The surface this nanobody covers is mostly helical, with exposed leucines and a phenylalanine set among charged side chains, and a strand alongside. It belongs to a plasmid stabilization protein from Candidatus Kaiserbacteria.

Target sequence: MDRNQKFLKRLSNKEFDAVEHILRKILVRDTSSLDIKKLSSYKDVYRVRIGSIRIIFLDTGNHTEVLEISRRSEKTYKDF

Starting binder: EVQLVESGGGLVQAGGSLRLSCVASGITIEDSLLAWYRQPPGNERDWVATIYGEKIRYADSVKGRFTVSRDNAKNTLYLQMNSLEPEDTATYYCWDILNQIWGQGTLVTVSS

Folding the sequences together gives this model.
């Protein structure tokens, strides 16, 4: 089970509902209502926040990929 | 190689029922974040349901009529569709969300 799957398994039901909703929107590129920030140090890498949780993802225009799901207070590795 | 294959679609009269299957290879259904989507003719894909472990979510339009389940021994995800309406006409897809693998789809046509 990868790191993102393990993180999702630990969420409360309420947290899972919110994260799952946003995750689907990112991956089908339905992002107009989301609080998305571009991470300027990386090509095509973005962040969205959901309460204390963040999703970091790649969006090249042709391909979208979740890179990391974590809590905002946790140390983040930036090896994308 | 990861592959998802949907089946069970067909023509059914309004009020009827169908069960769709999504057979997976290359992944374990039990450990996967999976969804059902549908694409009505000429429209974009709409979310139907998501399952992860014991957590299941449904779109409001299908609550009470559709049920998601899985058979871990057969590595198969199911969508039981009851009380079908013409508005349920669509190609139905299963999706492994994190791996971003879509099946090829199975067509459901609900006639009045």
């Amino acid at each position: 089970m990868d790191r993102n799957q393990k993180f999702l398994k630990r969420l409360s039901n309420k947290e899972f509902d919110a994260v799952e909703h946003i995750l689907r929107k990112i991956l089908v590129r339905d992002t107009s209502s989301l609080d998305i920030k571009k991470l300027s140090s990386y090509k095509d890498v973005y962040r969205v926040r959901i309460g204390s949780i963040r999703i970091i993802f790649l969006d090249t225009g042709n391909h979208t990929e979740v890179l990391e799901i974590s809590r905002r207070s946790e140390k983040t590795y930036k090896d994308f | 190689e990861v592959q998802l294959v949907e089946s069970g679609g067909g023509l059914v009269q309004a009020g009827g029922s169908l069960r769709l299957s999504c057979v997976a290879s290359g992944i374990t259904i039990e450990d996967s974040l999976l969804a059902w989507y549908r694409q009505p003719p000429g429209n974009e894909r709409d979310w139907v349901a998501t399952i992860y472990g014991e957590k299941i979510r449904y779109a409001d339009s299908v609550k009470g009529r559709f049920t998601v389940s899985r058979d871990n021994a057969k590595n198969t995800l199911y969508l039981q569709m009851n009380s079908l309406e013409p508005e349920d006409t669509a190609t139905y897809y299963c999706w492994d969300i994190l791996n971003q693998i879509w099946g090829q789809g199975t067509l459901v046509t609900v006639s009045s």

All structures and outcomes here are computed predictions, with nothing measured in a lab. Residues are numbered sequentially along each chain, without an antibody numbering scheme. Each step makes swaps in the working design, the best binder so far, within its three binding loops, CDR1 to CDR3.

Step 1 puts threonine in place of Asp31, whose backbone hydrogen-bonds to target Gln5, and methionine in place of Arg57, which forms salt bridges from CDR2 to target Asp17 and Glu20. Relative to the working design, the predicted association is far weaker. Met57 still lies against both acids but cannot pair with their charges, a likely cost, and Thr31 only grazes Gln5.

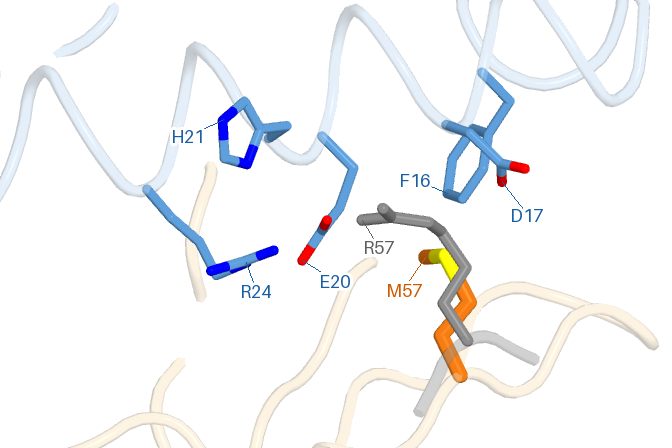
Methionine (orange) in place of Arg57 (gray), near target Phe16, Asp17 and Glu20 (blue). These views use one predicted model apiece and draw its polar contacts as dashes; only those that persist from model to model count as bonds in the text.

Step 2 tries asparagine in place of Thr50, which hydrogen-bonds to target Glu20, and serine in place of Tyr52, which covers target Leu8, Lys9 and Phe16 and bonds to the Gln5 backbone. The model says the interface weakens greatly. No reliable pose emerges, perhaps because serine cannot fill a ring's space, though Asn50 may share the blame.

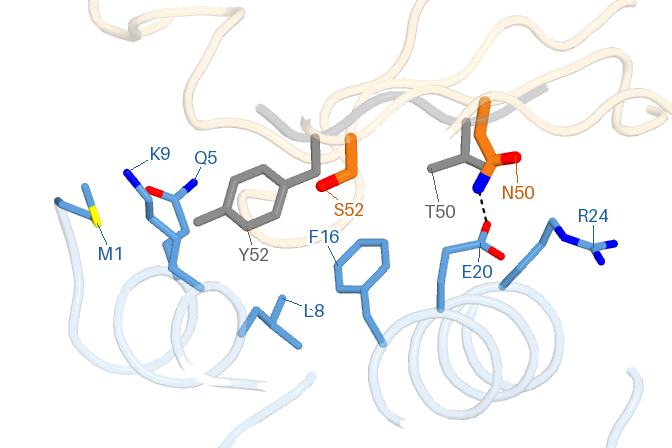
Serine in place of Tyr52 and asparagine in place of Thr50, near target Leu8, Phe16 and Glu20.

Step 3 changes CDR3: histidine in place of Trp95, serine in place of Ile97 and tyrosine in place of Gln100. On the target, the first touches Leu27 and Val28, the second Leu23 and Arg24, and the third Leu27 and Thr64. The predicted grip loosens. The smaller residues cover less, Tyr100 meets target Glu65 and Val66, and the binder shifts. That shift may matter, since binder Tyr52 loses its backbone bond and its Lys9 contact.

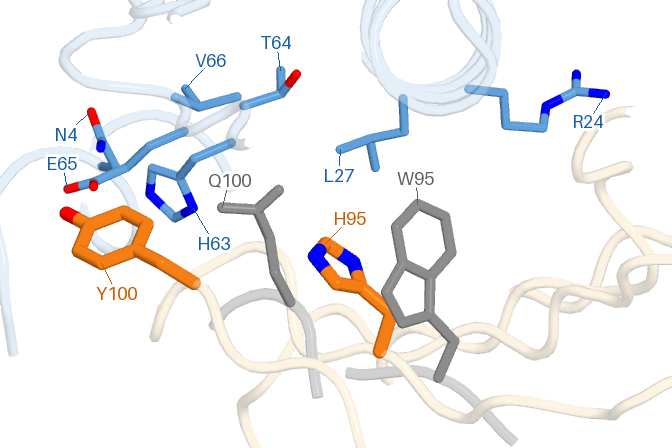
Tyrosine in place of Gln100 and histidine in place of Trp95, near target Leu27, Glu65 and Val66.

Step 4 pairs threonine in place of Asp31, target Gln5's partner, with isoleucine in place of Lys55, which rests on target Phe16. There is reason to expect much weaker binding. The variant has no dependable pose, so contacts cannot explain why.

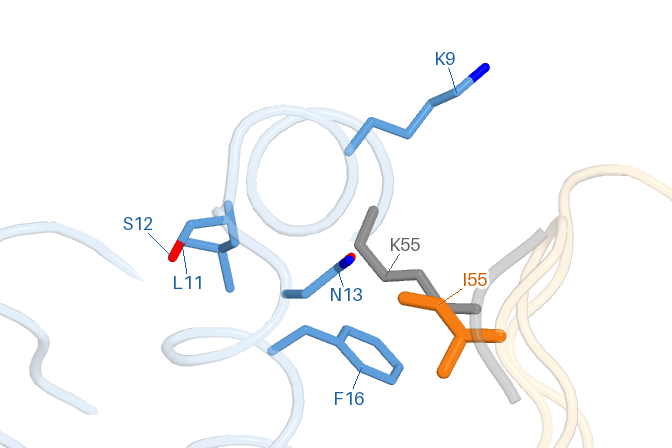
Isoleucine in place of Lys55, near target Asn13 and Phe16.

Step 5 brings leucine in place of Thr28, which has no lasting contact, plus phenylalanine in place of Tyr52 and histidine in place of Lys55, both on target Phe16. Afterward, the binder is predicted to bind about as before, and the swaps are not kept. Phe52 preserves the ring's packing, His55 hydrogen-bonds to target Asn13, and Leu28 stays uninvolved. The tyrosine hydroxyl seems dispensable in this company.

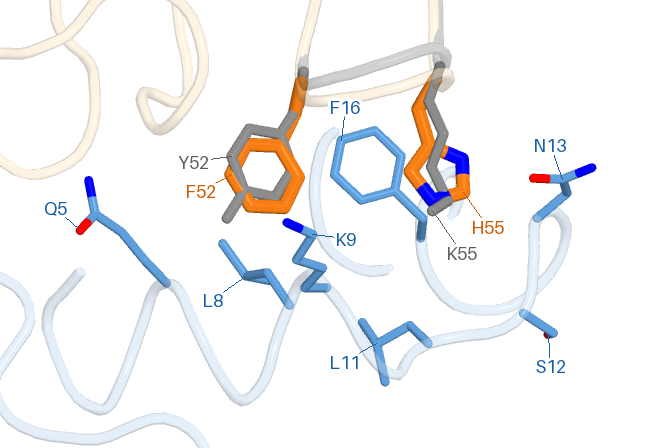
Phenylalanine in place of Tyr52 and histidine in place of Lys55, near target Leu8, Asn13 and Phe16.

Step 6 puts lysine in place of Arg57, glutamine in place of Trp95 and aspartate in place of Leu98. The arginine pairs with the target's acids, while the others cover target Leu23, Leu27 and Val28. In this binder, the combination is a large setback for predicted binding. No pose is trustworthy. Lysine keeps the charge, so polar groups facing a greasy patch are a plausible cause.

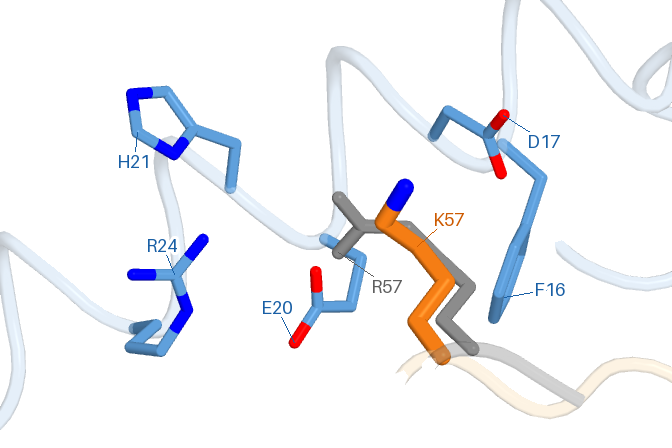
Lysine in place of Arg57, near target Asp17 and Glu20.

Step 7 tests methionine in place of Lys55, beside target Phe16, and glutamate in place of Trp95, over target Leu27 and Val28. The computed association is weaker than the working design's. Met55 reaches target Asn13 and Phe16, but Glu95 finds no stable partner. Lost hydrophobic cover probably outweighs gains such as a salt bridge from binder Asp31 to target Lys9.

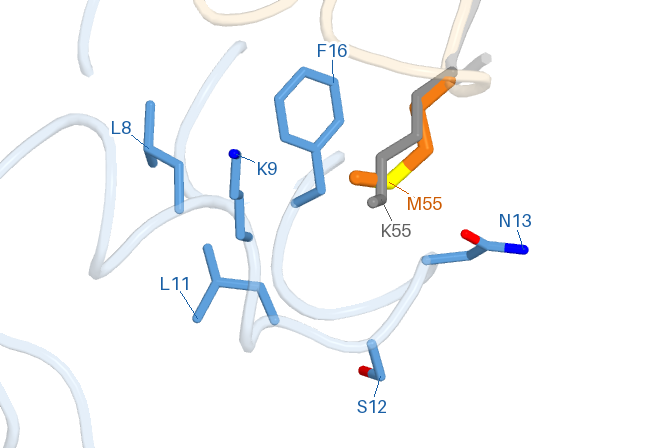
Methionine in place of Lys55, near target Asn13 and Phe16.

Step 8 introduces aspartate in place of Ser32, which brushes target Gln5, with proline in place of Tyr52 and serine in place of Lys55, both neighbors of target Phe16. The modelled interface is much weaker, with no convincing pose. Two long side chains are gone, and proline may also distort CDR2.

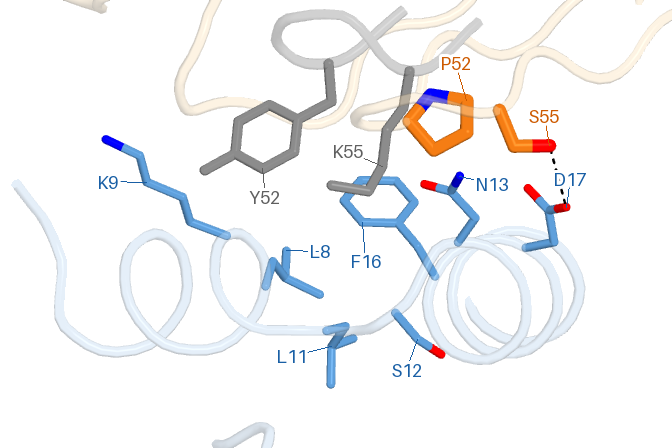
Proline in place of Tyr52 and serine in place of Lys55, near target Leu8, Lys9 and Phe16.

Step 9 tries glutamate in place of Asp31, bonded to target Gln5, and tryptophan in place of Leu98, against target Leu23. The predicted grip neither tightens nor loosens appreciably, so the working design stays. Trp98 spreads across target Asn4, Gln5, Leu8, Val66 and Ile69, while Glu31 disengages and binder Gln100 leaves target Leu27. Gains and losses may cancel.

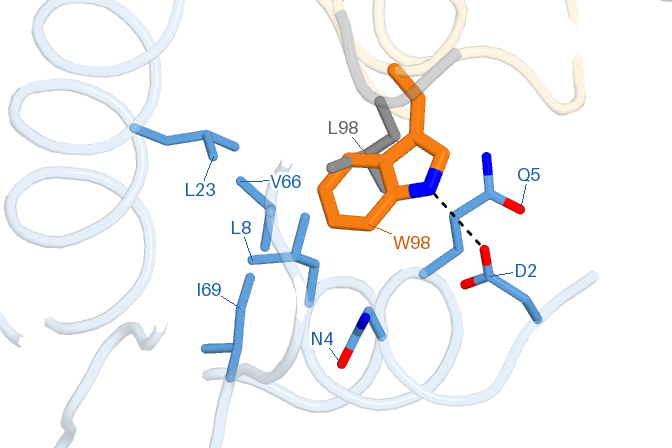
Tryptophan in place of Leu98, near target Leu8, Leu23 and Val66.

Step 10 sets asparagine in place of Arg57, partner to target Asp17 and Glu20, and leucine in place of Gln100, which touches target Leu27 and bonds to the Thr64 backbone. Binding is expected to be far weaker. Leu100 packs without that bond, and Asn57 hardly reaches the acids, again suggesting that charge pairing matters.

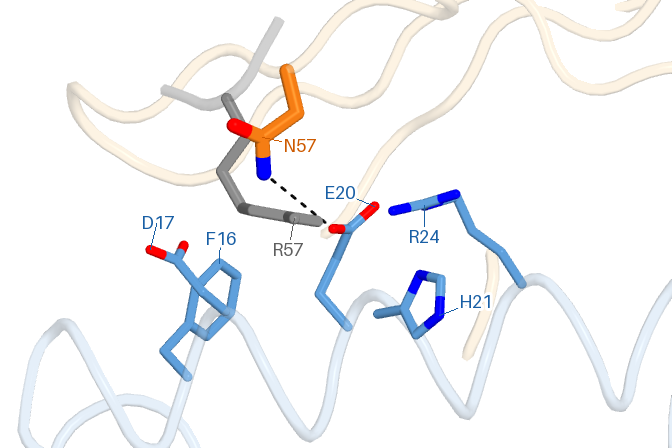
Asparagine in place of Arg57, near target Asp17 and Glu20.

Step 11 combines phenylalanine in place of Tyr52 and arginine in place of Lys55, both at target Phe16, with tyrosine in place of Gln100, at target Leu27 and Thr64. After these swaps, the binder is predicted to bind tighter, and all three enter the working design. Arg55 stays on Phe16 while hydrogen-bonding to target Asn13 and the backbones of Leu8 and Leu11. Phe52 retains the ring's packing, and Tyr100 lies on target Leu27, His63 and Thr64. Arginine's broad head, able to donate several bonds at once, is an attractive explanation, though it is not tested alone.

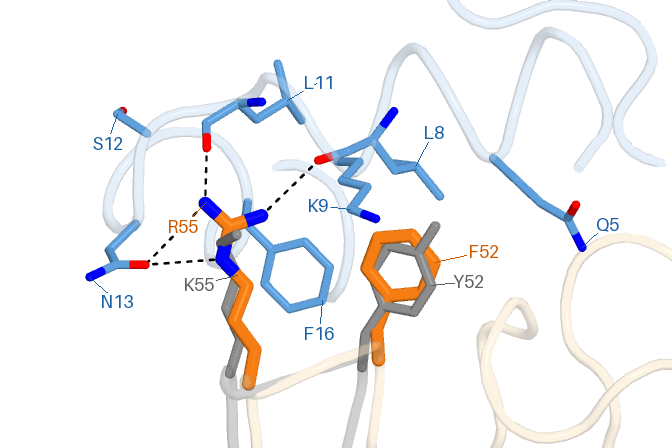
Phenylalanine in place of Tyr52 and arginine in place of Lys55, near target Leu8, Leu11, Asn13 and Phe16.

Step 12 puts phenylalanine in place of Arg55, the hub of those bonds, and leucine in place of Arg57, now paired only with target Asp17. Together they are a setback for predicted binding. Phe55 touches target Asn13 and Phe16, and Leu57 touches target Glu20, but packing apparently cannot replace the polar links.

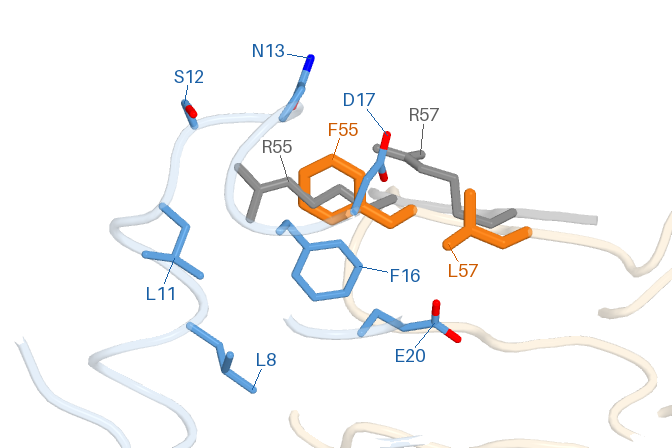
Phenylalanine in place of Arg55 and leucine in place of Arg57, near target Asn13, Phe16 and Asp17.

Step 13 revisits histidine in place of Trp95 and serine in place of Ile97, which together cover target Leu23, Leu27 and Val28. The predicted association strengthens relative to the working design, and both swaps are kept. His95 holds Leu27, Ser97 skims Leu23, and binder Trp102 joins in on Leu27, perhaps given room by the smaller residues. This design differs from step 3's only by Phe52 and Arg55, so CDR2 seems to affect what suits CDR3.

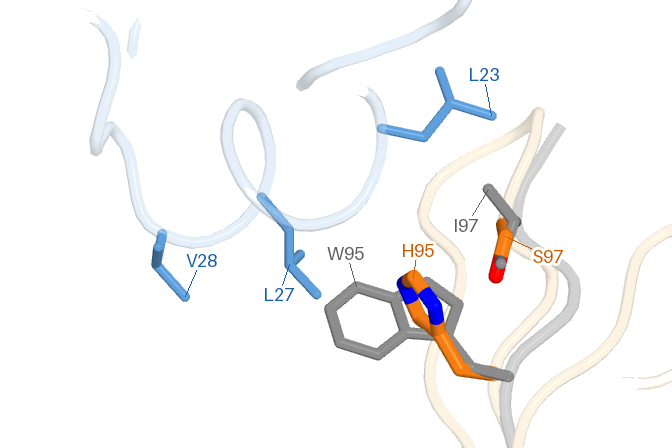
Histidine in place of Trp95 and serine in place of Ile97, near target Leu23, Leu27 and Val28.

Step 14 tries tyrosine in place of Arg55, phenylalanine in place of Leu98 and glutamine in place of Tyr100. Arg55 bonds around target Asn13, while Leu98 and Tyr100 now bond to the backbones of target Val66 and Leu23, respectively. The modelled grip loosens sharply. Tyr55 bonds to target Asp17 and Glu20 instead, Phe98 leaves Val66, and Gln100 touches only the target's His63 to Glu65 stretch. Losing bonds to the target backbone at all three positions is the likely cost.

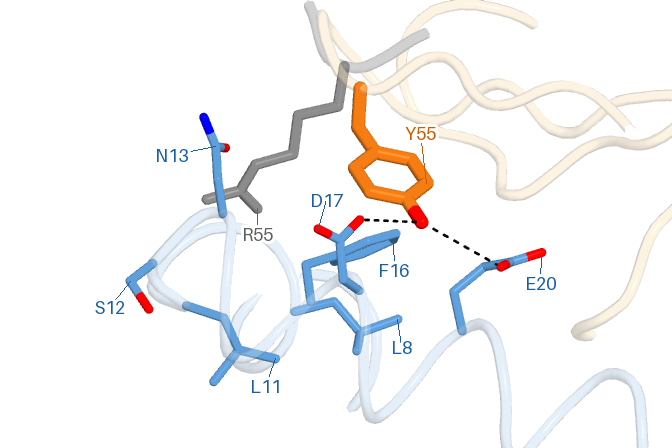
Tyrosine in place of Arg55, near target Phe16, Asp17 and Glu20.

Step 15 brings alanine in place of Ser32, threonine in place of Phe52 and aspartate in place of Leu98. Ser32 brushes target Gln5, while the other two share target Leu8 and reach Phe16 and Val66, respectively. There is reason to expect far weaker binding. No credible pose appears, as in earlier variants with a nonaromatic residue at 52 or aspartate at 98, which suggests lost hydrophobic packing.

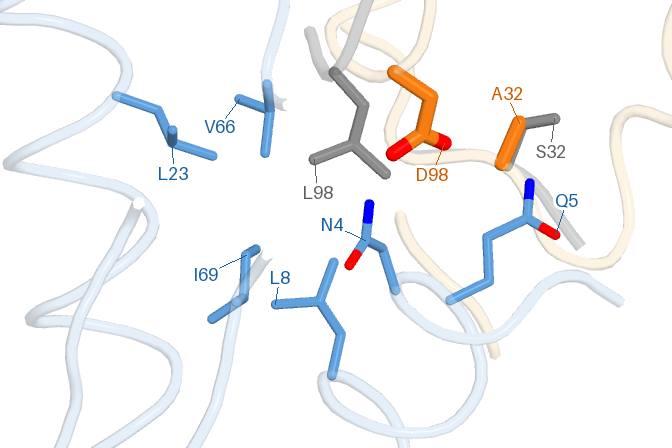
Aspartate in place of Leu98 and alanine in place of Ser32, overlaid on the working design's pose near target Gln5, Leu8 and Val66.

Step 16 puts alanine in place of Ser32 and threonine in place of Ile56, both with little or no target contact, and glutamine in place of Tyr100, which engages target Leu23, Leu27 and Thr64. The change is roughly neutral for predicted binding and is not kept. Ala32 and Thr56 remain peripheral, and Gln100 hydrogen-bonds to Thr64, possibly offsetting the lost ring.

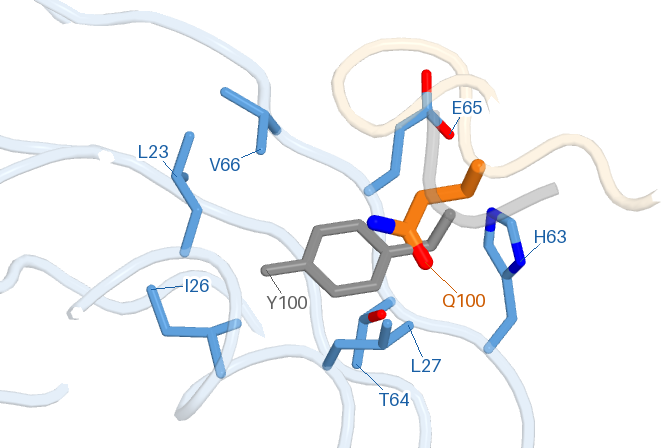
Glutamine in place of Tyr100, near target Leu23, Leu27 and Thr64.

The best design is step 13's, carrying Phe52, Arg55, His95, Ser97 and Tyr100. Its interface is confidently modelled, and it is predicted to bind better than the start.

Final binder: EVQLVESGGGLVQAGGSLRLSCVASGITIEDSLLAWYRQPPGNERDWVATIFGERIRYADSVKGRFTVSRDNAKNTLYLQMNSLEPEDTATYYCHDSLNYIWGQGTLVTVSS

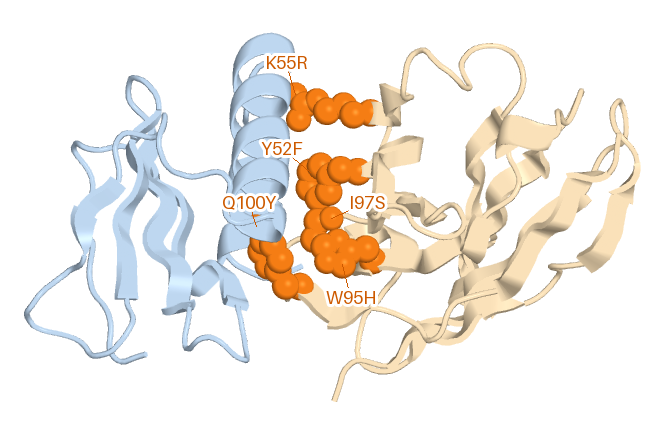
The final complex, with the target pale blue, the binder pale orange and side chains that differ from the start as orange spheres.

Against this target, the predictions favor a binder anchored by CDR2, although every swap is tested in company. They favor an aromatic ring at 52 over target Leu8 and Phe16, arginine at 55 bonding to target Asn13 and nearby backbone, and arginine at 57 facing target Asp17. In CDR3, position 98 suits a hydrophobic residue such as leucine, and 100 accepts tyrosine or glutamine. Histidine at 95 with serine at 97 is favored once Phe52 and Arg55 are present. The changes to avoid are removing the ring at 52, replacing Arg57, and placing acids at 95 or 98, opposite the target's leucines and valines.